The target is an RNA-binding protein from Bacillota.

Target sequence: MIRPGSIVRPTAGQDQDRYFVVQSVEGCWVQLSDGRKRKLEHPKRKKLCHIQETGAVLEAAVTTNKQLRKALNSLGFVRTR

Starting antibody Fv, with heavy (HC) and light (LC) chains each numbered sequentially: VH: QVQLVQSGAEVKKPGSSVKVSCKASGGSISKLLISWVRQAPGQGLEWMGWILYVVSLTNYAQKFQGRVIITADESSNTAYMELNSLKSEDTAVYYCAKREIEYDEDGIFFPSEDKIIWGQGTMVTVSS VL: DIVLTQTPLSLPVSLGDQASISCRSSQSLLSSDGNTYLHWYLQKPGQSPKLLIYKVSNRASGVPDRFSGSGSGTDFTLKISRVEAEDLGVYFCSQIGEGNRITFGAGTKLELK

Predicted starting complex, target first:
């Protein structure tokens, strides 16, 4: 179930397969941010049917694009220094 | 060395919920990734999800999404796994396990894989 | 999801035998950082799993050198050069992949003939 805080991937378009947090859900539409091109203050509007849940959830709201980027970066593969 | 101690065995009826605790000692949960894994009697291991407290992030296996809630409380240094709408097939031993993390300007990384430690397990029996 | 297939599921042995356990993955386990997060665990009756081998071939602390791991890509092997009574139990391979998601092999029971 997609809700604010859900982490999703668009299924098509320029943003395909990248991680985004759902900021809001209104009917069949969601507002997406990744703290990069789709900053918190300028989210991308997508239809619900064009995104896929990842199973990951951001349980607390973040207030900066840097915080959001750091959270989303932790969804990649294991990395070492 | 961080150790993980889990809450005691529970007997539950179908349709109810269970909340298993996993207390860390010897280090803060903010420096851990905590996973939950279950094992039905005579069966293999099944990953349920994890929590990264430091970045407020959870990740759930698709099979359990919608039924499982993984949380943590830094003040008690304890992670929790709650499983709702219990069925008889949820009868299993539930384990927490940890991986150590560090944090840099780019995010989370795992400095080693040689310190993966499991809790002692919590038996949850679901019967009518 | 990545599937790990272990063979054999049951491995009867005599003490002192060499034992070999296979783990195959449905896709390459080579991570973008150049590591392979394929681990081996031993679970003795009534106990939680204990780490034996991490990242294909590295022995965890306290693990005797009669245990060795090898492999790459999709094919991995755990070997025990001389089985002792304390080695009996169920052996699992596991992998950690994208999203730090984990899957496990079904297990191989090492038991006396």
């Amino acid at each position: 179930m997609i809700r604010p805080g859900s982490i999703v991937r668009p299924t098509a378009g320029q943003d395909q397969d990248r991680y985004f947090v759902v900021q809001s859900v209104e009917g069949c539409w969601v507002q997406l941010s990744d703290g990069r091109k789709r900053k918190l203050e300028h989210p991308k509007r997508k239809k619900l049917c064009h995104i896929q849940e990842t199973g990951a959830v951001l349980e607390a709201a973040v207030t900066t694009n840097k915080q959001l980027r750091k959270a989303l970066n932790s969804l990649g593969f294991v990395r070492t220094r | 060395q961080v150790q993980l101690v889990q809450s005691g065995a529970e007997v539950k009826k179908p349709g109810s919920s269970v909340k298993v605790s996993c207390k860390a000692s010897g280090g803060s949960i903010s420096k851990l990734l905590i996973s939950w894994v279950r094992q039905a009697p005579g069966q293999g291991l099944e990953w349920m999800g994890w929590i990264l407290y430091v970045v407020s992030l959870t990740n759930y296996a698709q099979k359990f999404q919608g039924r499982v809630i993984i949380t943590a409380d830094e003040s008690s240094n304890t992670a929790y796994m709650e499983l709702n709408s219990l069925k008889s097939e949820d009868t299993a031993v539930y384990y927490c396990a940890k991986r150590e993390i560090e944090y840099d300007e780019d995010g989370i990384f795992f400095p080693s894989e040689d310190k993966i430690i499991w809790g002692q397990g919590t038996m949850v029996t679901v019967s009518s | 999801d990545i599937v790990l297939t272990q063979t054999p599921l049951s491995l009867p042995v005599s003490l002192g035998d060499q034992a070999s356990i296979s783990c195959r993955s449905s896709q390459s386990l080579l991570s973008s950082d150049g590591n392979t997060y394929l681990h081996w665990y031993l679970q003795k009756p009534g106990q939680s799993p204990k780490l034996l081998i991490y990242k294909v071939s590295n022995r965890a602390s306290g693990v005797p050198d009669r245990f060795s791991g090898s492999g790459s890509g999709t094919d991995f092997t755990l070997k025990i050069s001389r089985v002792e009574a304390e080695d009996l139990g169920v052996y699992f391979c596991s992998q950690i992949g994208e999203g730090n998601r984990i899957t496990f092999g079904a297990g191989t029971k090492l038991e006396l003939k």

All structures and effects on binding are computed predictions, not measurements.

Trial 1. Consider HC p.Ile108Val, in CDR-H3. Does it raise, lower, or preserve binding?

Prediction: It raises binding, and the variant becomes the incumbent, the best design so far. Valine, one carbon smaller, gives up packing against target Ser74 but keeps the backbone hydrogen bond to target Arg79. LC Ile96 and Gly99 gain contacts with target Val78 and Gly76, respectively, so the trim may help neighboring loops settle.

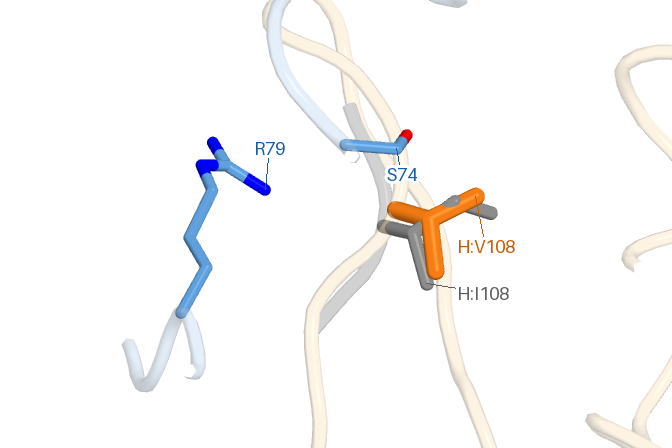
HC p.Ile108Val beside target Ser74 and Arg79, with the old side chain gray, the new one orange and target residues blue. Dashes in these pictures mark polar contacts in a single prediction; the discussion ignores those that don't recur across predictions.

Trial 2. True or false: HC p.Asp106Tyr with HC p.Phe109Trp, both in CDR-H3, boosts affinity.

Prediction: False; affinity falls sharply. HC residue 106 loses its backbone hydrogen bond to target Asn73. Whereas phenylalanine rests against target Arg79 and Arg81, tryptophan only grazes target Lys70 and Ser74. The binder shifts, perhaps to accommodate the bulk, though neither substitution can be blamed alone.

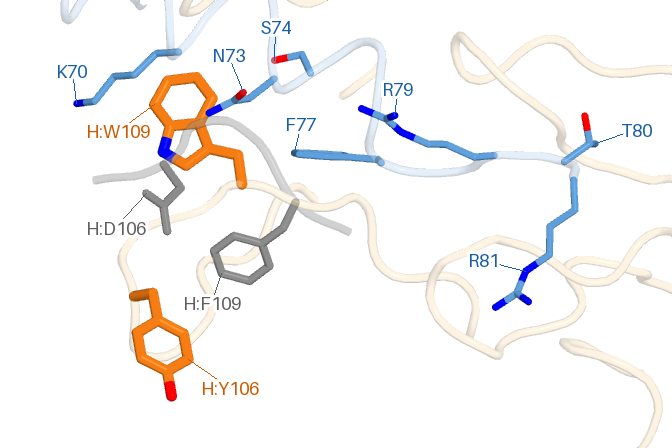
HC p.Asp106Tyr and p.Phe109Trp, with target Lys70, Asn73, Ser74, Arg79 and Arg81.

Trial 3. Do LC p.Ser31Thr and LC p.Asp33Tyr, in CDR-L1, give the target a stronger partner than the incumbent?

Prediction: No, a weaker one. Both new side chains lie against target Phe77, but the aspartate's hydrogen bond to target Thr80 disappears, as does one between HC Asn59 and target Ala56. The added packing may not repay those polar losses.

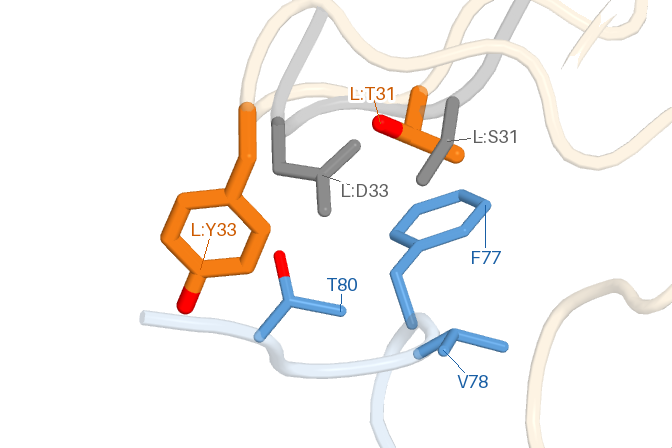
LC p.Ser31Thr and p.Asp33Tyr, with target Phe77, Val78 and Thr80.

Trial 4. How does HC p.Asn59Gln in CDR-H2, combined with HC p.Glu105Val in CDR-H3, fare against the incumbent?

Prediction: It fares much worse. The longer glutamine still touches target Ala56 but no longer hydrogen-bonds to its backbone. Valine, like the glutamate it replaces, only skims target Lys66 and Lys70, but offers them no opposite charge. Either change could be responsible.

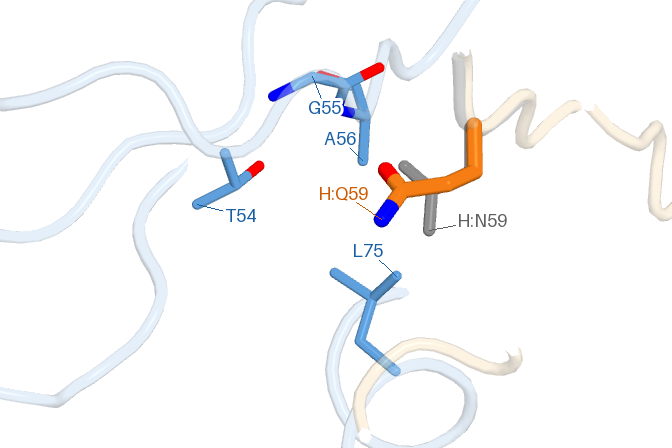
HC p.Asn59Gln, with target Thr54, Gly55, Ala56 and Leu75.

Trial 5. Does HC p.Asp104Leu, in CDR-H3, outperform the incumbent at binding?

Prediction: No, it underperforms. Uncharged leucine cannot replace the salt bridge to target Arg79 and finds no lasting contact. The binder moves, and HC Val108 and Phe109 also lose contacts with that arginine, suggesting that the charge pair anchors the loop.

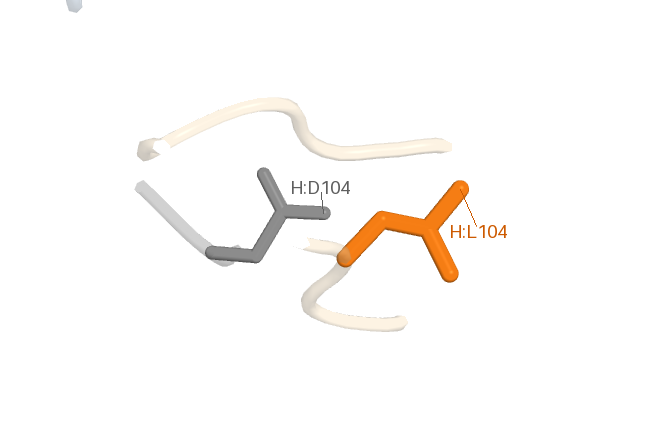
HC p.Asp104Leu, with the old binder superimposed on the new pose.

Trial 6. Is it true that HC p.Ser56Asp, in CDR-H2, leaves binding unaffected?

Prediction: No, binding drops steeply. The backbone hydrogen bond with target Glu59 survives and packing against target Ala60 appears, so the contacts do not explain the loss. Repulsion between the new carboxylate and that glutamate is plausible.

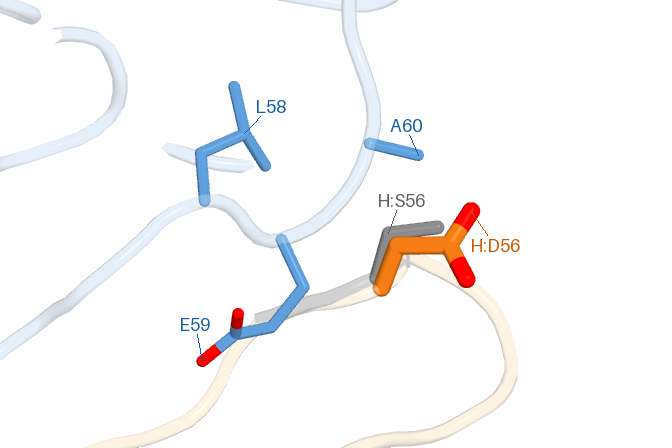
HC p.Ser56Asp, with target Leu58, Glu59 and Ala60.

Trial 7. Consider LC p.Tyr37Thr in CDR-L1 with LC p.Glu98Tyr in CDR-L3. Does the pair raise, lower, or preserve binding?

Prediction: It lowers binding greatly, and the binder cannot be placed reliably. In the incumbent, LC Tyr37 covers target Val78 and Thr80, while LC Glu98 forms a salt bridge with target Arg9 and a hydrogen bond with target Tyr19. Losing the ring, the charge or both probably matters.

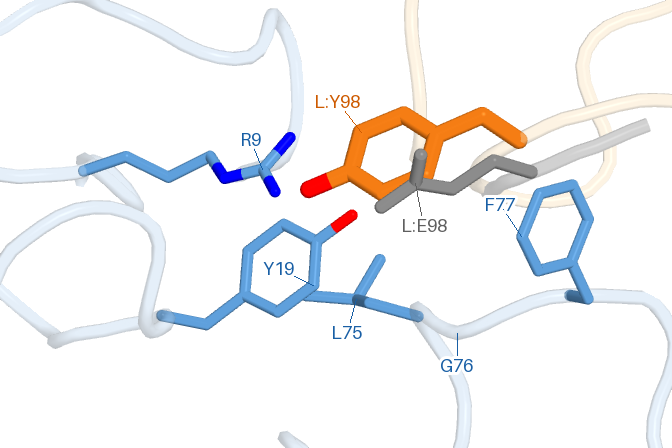
LC p.Glu98Tyr superimposed on the incumbent's pose, with target Arg9, Tyr19, Gly76 and Phe77.

Trial 8. True or false: HC p.Leu57Arg, in CDR-H2, boosts affinity.

Prediction: False; affinity plunges, and no dependable pose emerges. The original leucine nestles against target Leu58 and Leu75. A long, charged arginine is probably costly to bury on this hydrophobic patch.

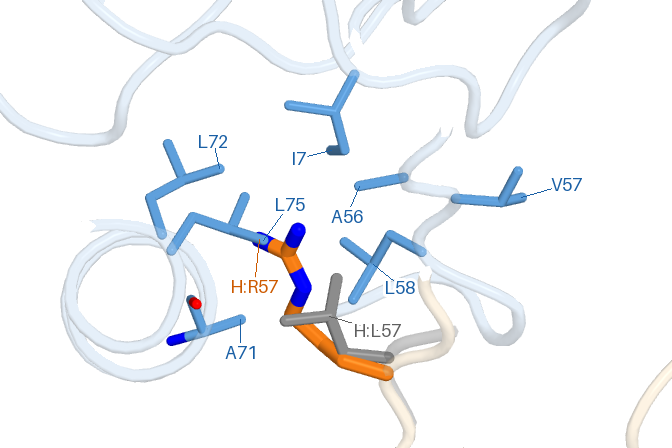
HC p.Leu57Arg superimposed on the incumbent's pose, with target Ile7, Leu58, Leu72 and Leu75.

Trial 9. Does HC p.Glu113Ile, in CDR-H3, give the target a stronger partner?

Prediction: No, a far weaker one. Glutamate merely brushes target Val78, and isoleucine makes no stable contact. Yet other CDR-H3 residues lose their hydrogen bonds to target Asn73 and Arg79, suggesting that the glutamate supports the loop's shape.

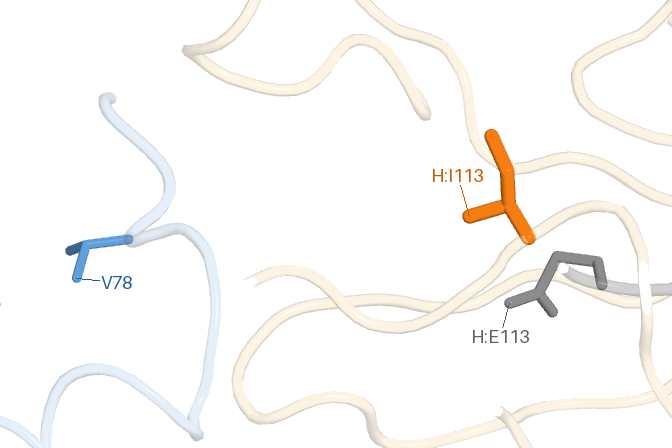
HC p.Glu113Ile, with target Val78.

Trial 10. How does LC p.Ser32Ile, in CDR-L1, fare against the incumbent?

Prediction: It fares about equally and is not kept. Serine has only a glancing contact with target Phe77, and isoleucine has none that persists. The added hydrophobic surface apparently goes unused.

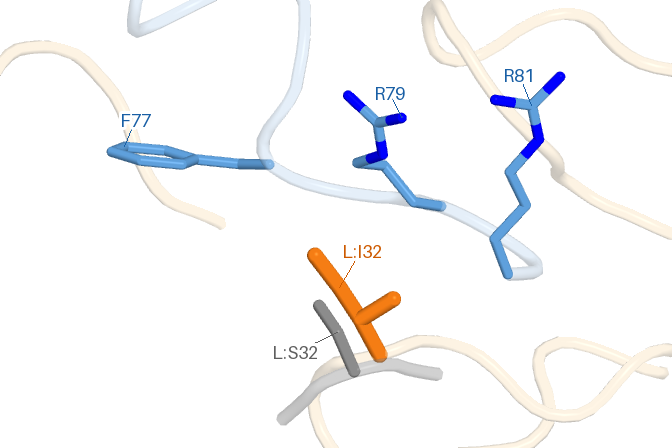
LC p.Ser32Ile, with target Phe77, Arg79 and Arg81.

Trial 11. Does LC p.Ser31Asn, in CDR-L1, outperform the incumbent?

Prediction: Yes, it outperforms, and joins HC p.Ile108Val in the new incumbent. Serine scarcely reaches target Phe77 and Val78, whereas asparagine packs against that valine and hydrogen-bonds to its backbone. HC Asp106 also gains a backbone hydrogen bond to target Arg79. A little more polar reach seems to suit this stretch of loop.

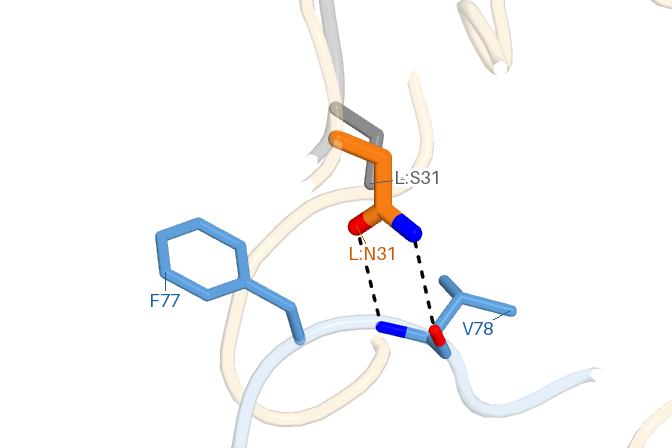
LC p.Ser31Asn, with target Phe77 and Val78.

Trial 12. Is it true that LC p.Asn35Phe, in CDR-L1, leaves binding unaffected?

Prediction: No, binding drops substantially. Asparagine lightly touches target Thr80, while phenylalanine finds no steady partner. The damage appears indirect: HC Asp104 loses its salt bridge, now with target Arg81, and HC Asp106 loses backbone hydrogen bonds to target Asn73 and Arg79.

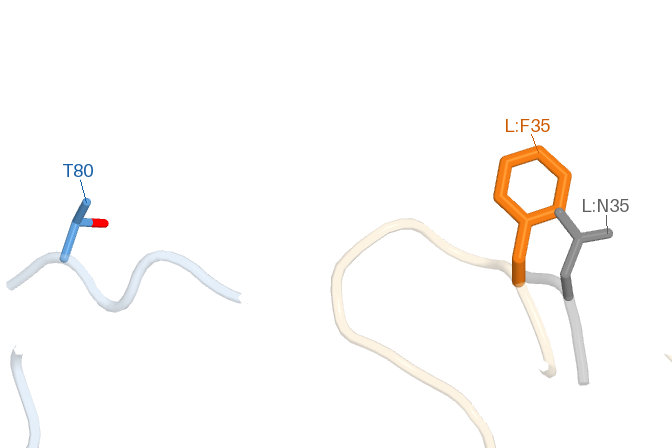
LC p.Asn35Phe, with target Thr80.

Trial 13. Consider LC p.Ile96Tyr, in CDR-L3. Does it raise, lower, or preserve binding?

Prediction: It lowers binding severely, leaving the pose uncertain. Isoleucine's now marginal contact with target Val78 hardly explains this. The larger ring may crowd the binder's own loops.

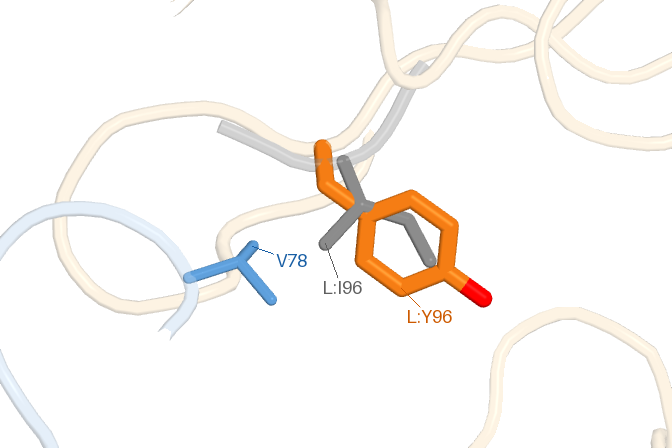
LC p.Ile96Tyr superimposed on the incumbent's pose, with target Val78.

Trial 14. True or false: LC p.Asn35Leu in CDR-L1 with LC p.Asn100Thr in CDR-L3 boosts affinity.

Prediction: False; affinity falls far, with no trustworthy pose. The shorter threonine may miss the hydrogen bond that LC Asn100 makes to the backbone of target Ser74. LC residue 35, near target Thr80, also turns hydrophobic again. Their effects cannot be separated.

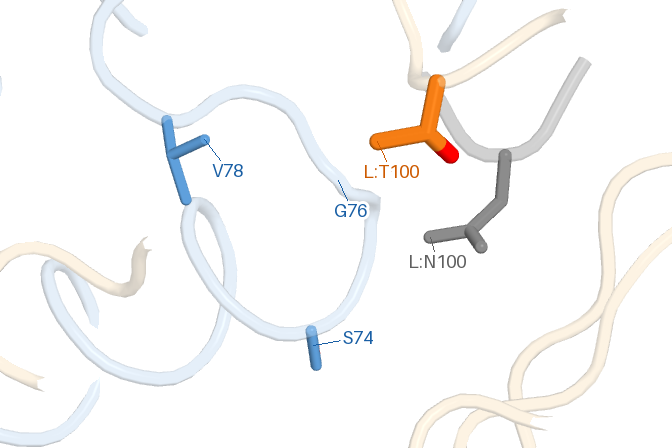
LC p.Asn100Thr, with target Ser74, Gly76 and Val78.

Trial 15. Does LC p.Tyr37Phe, in CDR-L1, give the target a stronger partner?

Prediction: No, a weaker one. Without its hydroxyl, the ring meets target Phe77 instead of Val78. New hydrogen bonds form elsewhere, but HC Asp104 loses its salt bridge and HC Asp106 its backbone bonds. The hydroxyl may help keep the loops aligned.

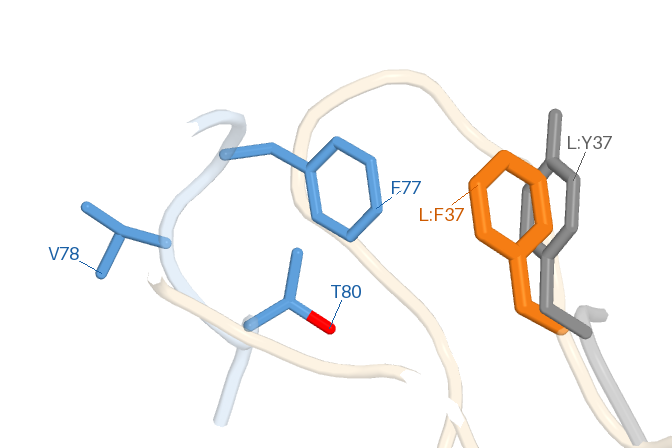
LC p.Tyr37Phe, with target Phe77, Val78 and Thr80.

Trial 16. How does LC p.Asn31Tyr, in CDR-L1, fare against the incumbent?

Prediction: It fares much worse. Tyrosine gives up asparagine's contacts with target Val78 and leans on target Arg79, which loses contacts with HC Asp106 and Phe109. The large ring may compete with CDR-H3 for that arginine.

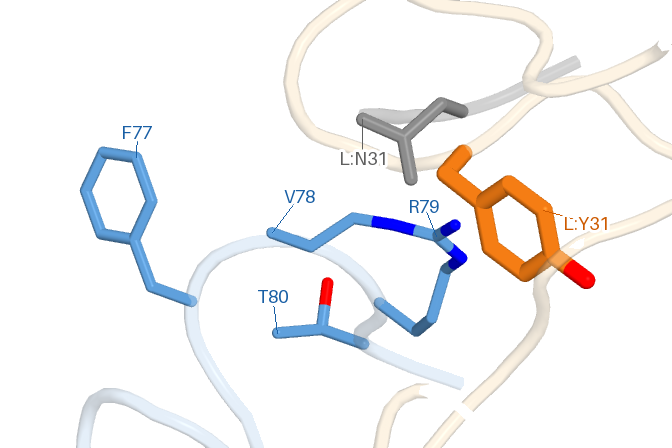
LC p.Asn31Tyr, with target Phe77, Val78, Arg79 and Thr80.

Trial 17. Does HC p.Thr58Val in CDR-H2, together with LC p.Asn100Arg in CDR-L3, outperform the incumbent?

Prediction: Yes, it outperforms, and both substitutions are kept. Valine, shaped like threonine, retains the backbone pairing with target Val57 and packing against target Glu59, but loses the hydroxyl's hydrogen bonds. Arginine trades a hydrogen bond to target Ser74 for light contacts along target Ser74 to Val78.

Elsewhere, LC Asn31 loses its hydrogen bond to target Val78, while LC Asp33 and Tyr37 settle against target Phe77 and HC Val108 against target Ser74. Better packing may outweigh the lost bonds, but neither substitution can be credited alone.

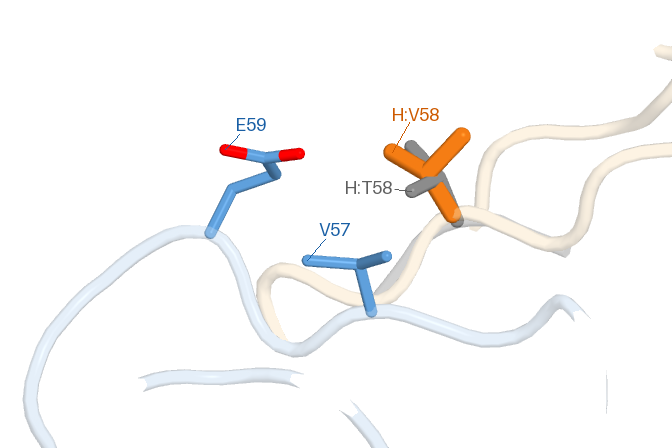
HC p.Thr58Val, with target Val57 and Glu59.

The best design carries HC p.Thr58Val, HC p.Ile108Val, LC p.Ser31Asn and LC p.Asn100Arg. It is predicted to bind far better than the start, with a confidently modelled interface.

Final sequence: VH: QVQLVQSGAEVKKPGSSVKVSCKASGGSISKLLISWVRQAPGQGLEWMGWILYVVSLVNYAQKFQGRVIITADESSNTAYMELNSLKSEDTAVYYCAKREIEYDEDGVFFPSEDKIIWGQGTMVTVSS VL: DIVLTQTPLSLPVSLGDQASISCRSSQSLLNSDGNTYLHWYLQKPGQSPKLLIYKVSNRASGVPDRFSGSGSGTDFTLKISRVEAEDLGVYFCSQIGEGRRITFGAGTKLELK

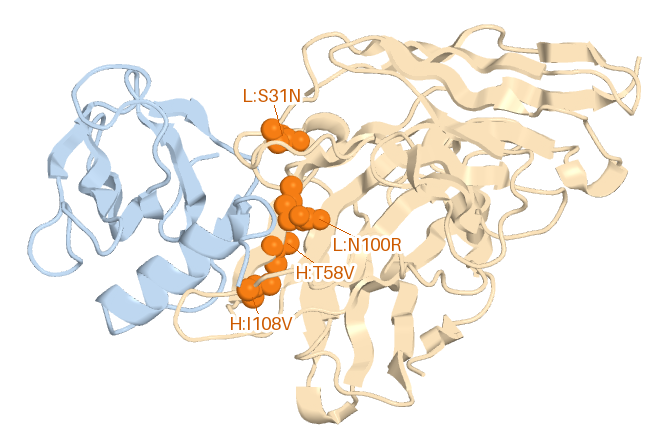
The final complex, with the target pale blue, the binder pale orange and the substituted side chains as orange spheres.

The predictions favor a binder whose CDR-H2 pairs backbone to backbone with the target from Val57 to Glu59. They prefer hydrophobic leucine at HC 57, against target Leu58 and Leu75, and small, neutral serine at HC 56, beside target Glu59. Valine at HC 58 and asparagine at HC 59 are supported only by paired substitutions, as are arginine at LC 100 and glutamate at LC 98, which faces target Arg9 and Tyr19.

Along target Asn73 to Arg81, the predictions favor an acidic HC 104 for the target's arginines, compact valine at HC 108, a modest amide at LC 31 and tyrosine at LC 37. They argue against arginine on the leucine patch, an acid at HC 56 and bulky rings at LC 31 or 96. They also disfavor hydrophobic replacements for HC Glu113 and LC Asn35, which scarcely meet the target but appear to support residues that do.